Engineer: A threonine amid the acidic side chains of a helix marks this site on a YCII-related domain-containing protein from Actinoplanes.

The target sequence: MVWPPTGGHAGPAGRRTIAPSPDRRIYDQIVYLMISKYLKPLAEVDAAREDHLTYLAGLEERGLSVTAGRQEPAVGGIILLDVDTEAEAHELIAQDPYVQRGLAEYTATGWHPTRGALAGYQRTRS

The starting 63-residue minibinder: QSFLARQRAEYQEKFRAINRKYAPLIEAASGGERERLRQQRREESAALRKHYGEVTGDPNFTN

Co-folded model of the target and the binder:
Amino acid sequence: MVWPPTGGHAGPAGRRTIAPSPDRRIYDQIVYLMISKYLKPLAEVDAAREDHLTYLAGLEERGLSVTAGRQEPAVGGIILLDVDTEAEAHELIAQDPYVQRGLAEYTATGWHPTRGALAGYQRTRS
Amino acid sequence: QSFLARQRAEYQEKFRAINRKYAPLIEAASGGERERLRQQRREESAALRKHYGEVTGDPNFTN
């Protein structure tokens, strides 16, 4: 069941709570920190690297990726996704060639960048 | 801007240009032509990465 924000505007039937519209941008800085671990030797992962980098460029062009890079040491990668929910993050990452070919698996952590260079990050897509 | 920062910016711009070049061609193609175009894109991308690995002396430069 989806948890609708439950509108107070479209003819309220009950008054248990009147929350601000869930579309308010008080939380518009959430991003998803996607950390992968490689499941195969680096040489085997690297055989798919061009397709993976093409996938990342696609996310960047759609305004869905804030940044990405390979971990040091090279045991996985990190992608910072600009999506609203963990479910959306996993839906996007399922399209990564590394995931589709069993070369990597990701975890997702929602995060608000409130300090430093990313403080005040604004979504670049509508 | 340091030498490495300039090389990284140049690499990233050229890599995106490769993808922009091939995306409409691959979308318009079908069957074996589509897979051929994908392979050409992979080859261009790999050559670009090899070039910047050589220029910087770091084969992992494009990580």

Analyst: That threonine is the target's T54. None of these binders has been made or assayed; structures and outcomes alike are predictions.

Engineer: In the binder's first helix, F15 rests against the target's L53, T54 and A57. Does F15→I bind worse?

Analyst: Yes, it is predicted to be worse, with no reliable bound arrangement. A shorter, branched side chain probably cannot cover the patch as the ring does.

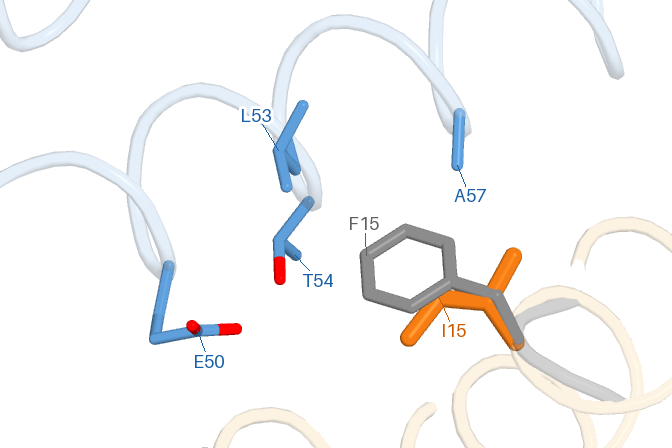
F15→I overlaid near target L53, T54 and A57, with the old side chain gray, the new orange and target residues blue. In every panel, a dashed line is a polar contact in that particular model; the description keeps to bonds found in a majority of the models.

Engineer: Binder N19, one turn along, only grazes target T54 and A57. Your verdict on N19→D: tighter, looser or the same?

Analyst: Looser, as modelled, and its placement is uncertain. The acidic target helix may repel the added negative charge.

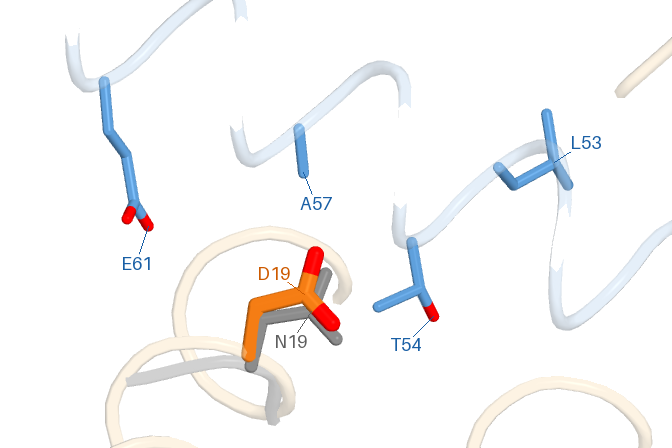
N19→D overlaid near target T54, A57 and E61.

Engineer: In the binder's second helix, R42 lies against target E50 and forms a salt bridge with D51. Would R42→E make a poorer binder?

Analyst: Yes, a poorer one is expected. No clear docking emerges, plausibly because an acid now faces two acids.

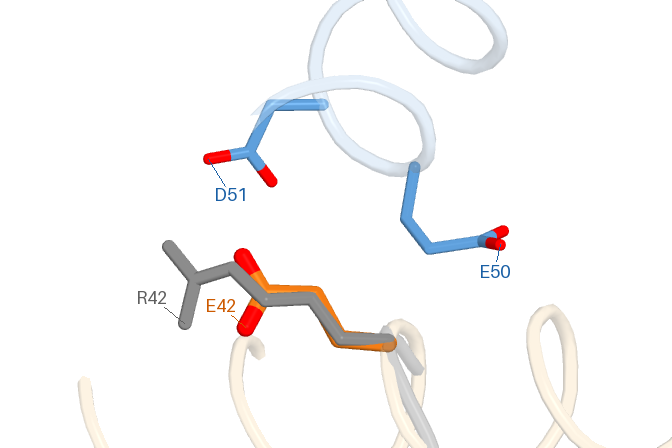
R42→E overlaid near target E50 and D51.

Engineer: How does R42→F, replacing that same partner of E50 and D51, change affinity?

Analyst: It lowers predicted affinity and leaves the complex ill defined. The ring offers bulk but no salt bridge, which suggests the charge matters.

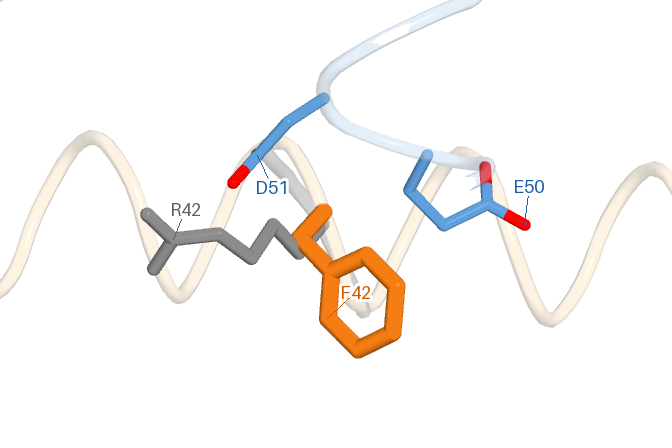
R42→F overlaid near target E50 and D51.

Engineer: The binder's terminal loop residue, N63, brushes target R49 and R70. Is N63→S worse at binding?

Analyst: No, they are computed to be comparable. Serine hydrogen-bonds to target R49 and rests on R70, so one small polar residue may substitute for another. The starting design remains the incumbent.

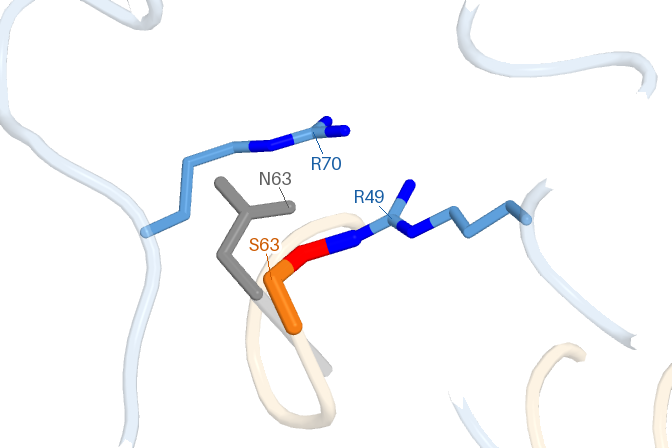
N63→S beside target R49 and R70.

Engineer: F15→Y adds a hydroxyl to the binder's ring over target L53, T54 and A57. Tighter, looser or the same?

Analyst: Looser in the prediction, without a dependable fit. Burying a hydroxyl on this largely nonpolar patch may be costly.

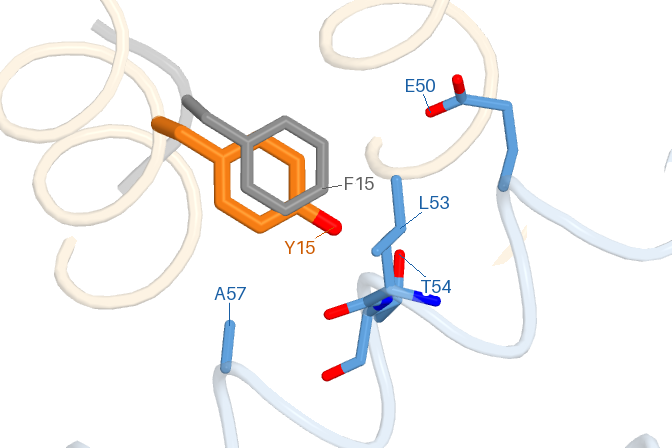
F15→Y beside target L53, T54 and A57.

Engineer: Suppose N19→Q lengthens the binder amide that skims target T54 and A57. Is the binder poorer?

Analyst: No, it is predicted to be far better, and becomes the incumbent. Q19 sits against T54 and hydrogen-bonds to it. The extra methylene likely brings the amide within reach, without aspartate's charge.

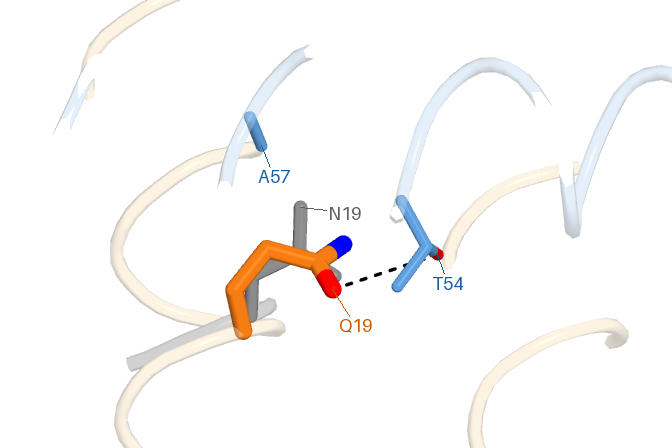
N19→Q beside target T54 and A57.

Engineer: Binder Q1, in a loop, has no lasting target contact. What does Q1→M do to affinity?

Analyst: Computed affinity stays about level. Methionine finds no steady partner either, which probably explains why. The change is not kept.

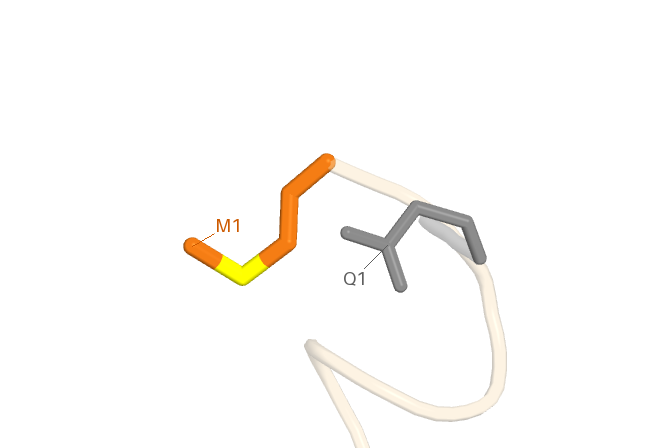
Q1→M in overlay, with no target residue near enough to draw.

Engineer: In the incumbent's second helix, R41 makes only glancing contact with target T54. Your verdict on R41→V?

Analyst: Far looser, as modelled, with no convincing placement. Valine may be too short to reach T54, and its branching next to the backbone suits helices poorly.

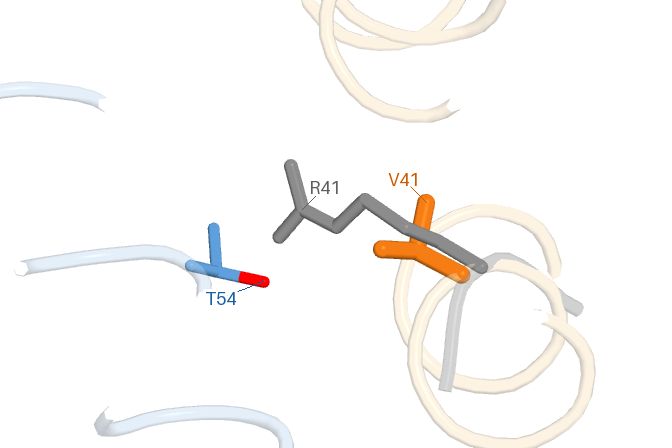
R41→V overlaid near target T54.

Engineer: Suppose R41→L replaces that same arginine at the fringe of T54. Is this a poorer binder?

Analyst: No, a better one is predicted, and L41 joins Q19 in the incumbent. Leucine settles against target T54. It is longer than valine and favors helices, so it may present a nonpolar surface to the threonine's methyl group.

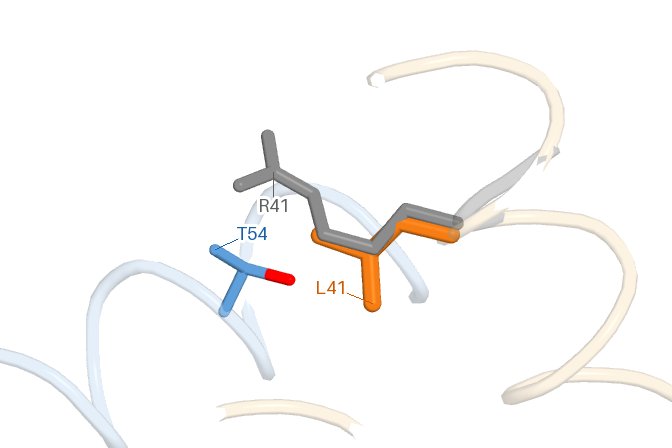
R41→L beside target T54.

Engineer: Binder R42 still touches target E50 and pairs with D51, though near the target's positive R101. How does R42→G affect affinity?

Analyst: Expected affinity falls sharply, and the docking becomes uncertain. Any relief from R101 is probably outweighed by losing the salt bridge and loosening the helix.

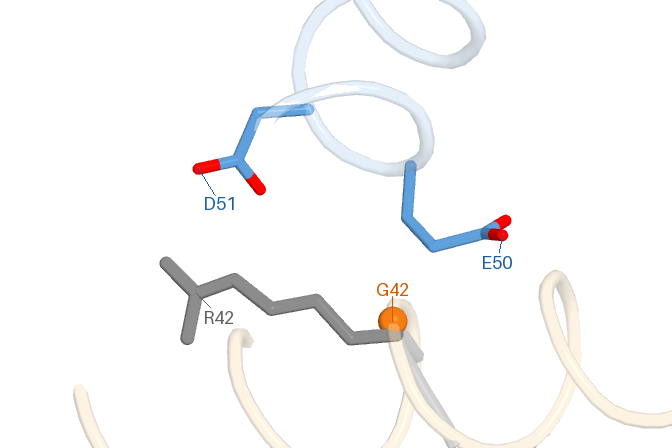
R42→G overlaid near target E50 and D51.

Engineer: Y11, in the binder's first helix, makes no consistent target contact. Does Y11→F bind worse?

Analyst: Yes, far worse by prediction, with no trustworthy bound structure. The interface contacts don't explain this round.

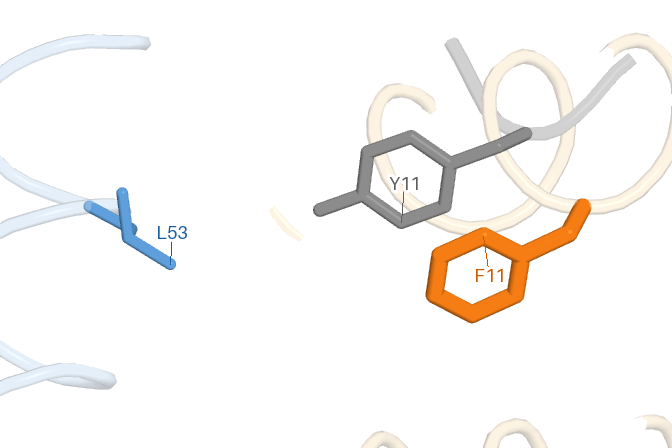
Y11→F shown with target L53.

Engineer: Binder L41 rests on target T54. Is L41→Y tighter, looser or the same?

Analyst: Much looser, as computed, and no settled fit appears. The large, rigid ring may crowd a space that accommodates leucine.

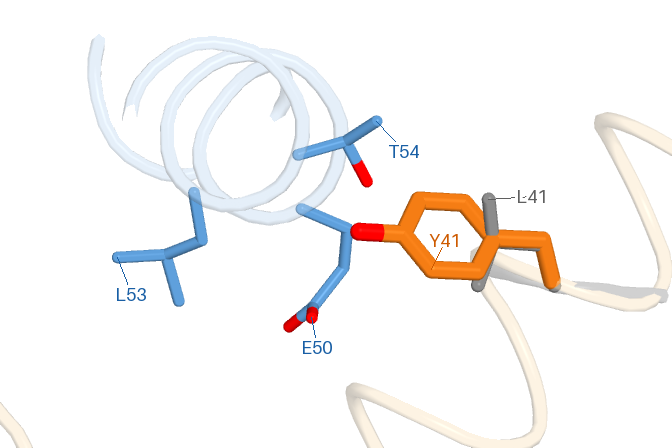
L41→Y overlaid near target E50, L53 and T54.

Engineer: In the incumbent, N63 hydrogen-bonds to target R49 and leans on R70, a strand residue. Would N63→L make a poorer binder?

Analyst: Yes, a much poorer one is predicted, with its position unresolved. Leucine's side chain cannot hydrogen-bond and likely suits those arginines badly.

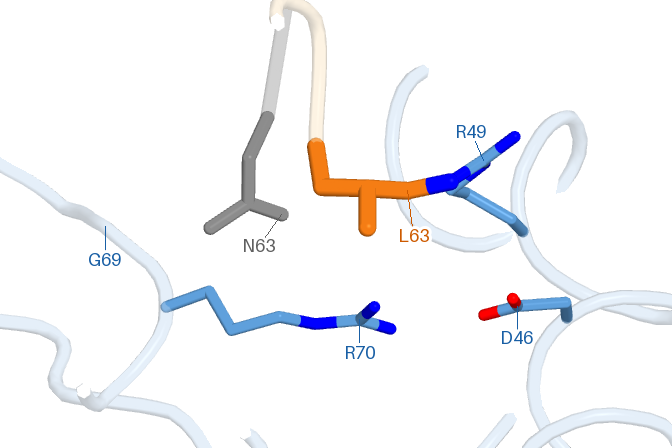
N63→L beside target R49 and R70.

Engineer: How does N63→Q, at that same contact with target R49 and R70, change affinity?

Analyst: It greatly lowers modelled affinity. Glutamine keeps both contacts, but the binder shifts, and its own R49 loses contact with target L53. The longer side chain may hold its hydrogen bond at the expense of the fit elsewhere.

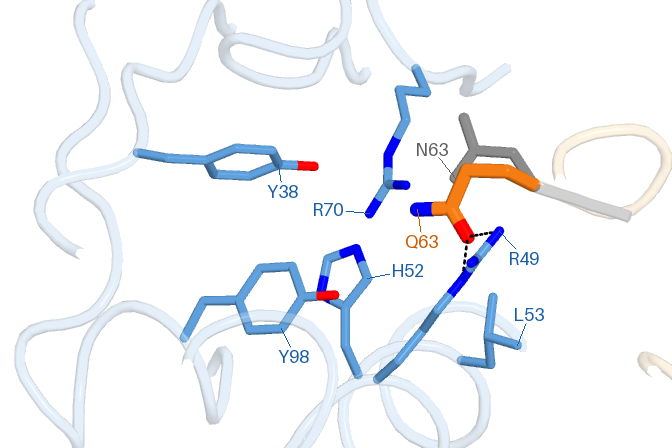
N63→Q in overlay near target R49, L53 and R70.

Engineer: R16, in the binder's first helix, forms a salt bridge with target E60. Is R16→E worse at binding?

Analyst: Yes, it is expected to be far worse, and lacks a reliable docking. Reversing the charge presumably turns attraction into repulsion.

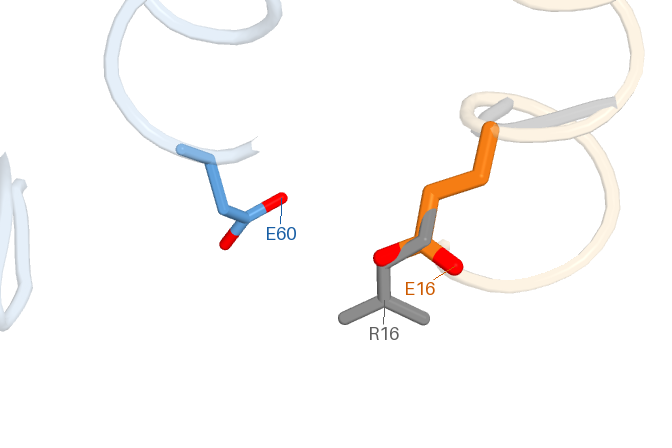
R16→E overlaid near target E60.

Engineer: R42→H replaces the binder arginine that meets target E50 and bridges to D51. Your verdict?

Analyst: Far looser in the prediction, with no well-defined complex. Histidine is shorter and mostly neutral, so it probably cannot sustain the bridge.

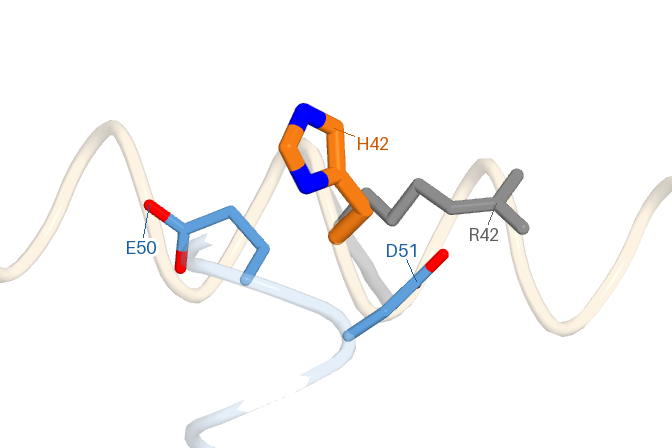
R42→H overlaid near target E50 and D51.

Engineer: Which design ranks highest overall?

Analyst: The incumbent carrying N19→Q and R41→L. It is predicted to bind far better than the start, with a confidently modelled interface.

Its sequence: QSFLARQRAEYQEKFRAIQRKYAPLIEAASGGERERLRQQLREESAALRKHYGEVTGDPNFTN

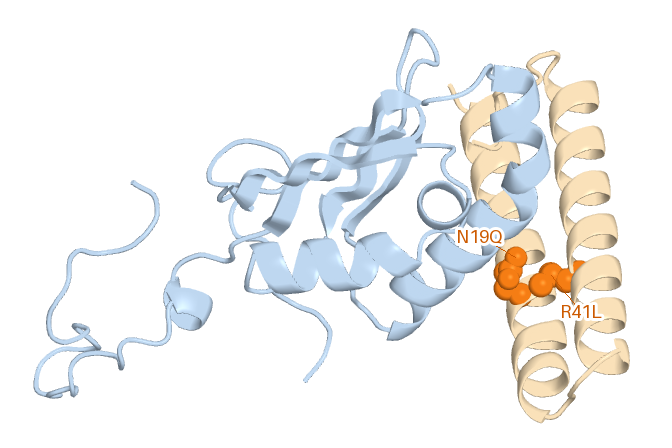
The final complex, target pale blue and binder pale orange, with the changed side chains Q19 and L41 as orange spheres.

Engineer: What does this target want from a binder?

Analyst: The predictions favor a closely fitted center flanked by positive charge. At the center, binder F15 lays a plain aromatic ring on target L53 and A57, while Q19 offers T54 a long neutral amide and L41 offers it a medium-sized nonpolar side chain.

Around them, binder R16 pairs with target E60, and binder R42 with D51. The binder's R20 and R49 also bridge to target E61 and E50 respectively, and its S45 and A46 meet E50, though no round isolates those four positions. At binder position 63, a small polar residue suits target R49 and R70: asparagine, or serine, which is comparable in the starting design.

The predictions disfavor acids at binder positions 16, 19 and 42, uncharged replacements for R42, isoleucine or tyrosine at 15, valine or tyrosine at 41, and leucine or glutamine at 63. They also favor keeping Y11, even without a steady target contact.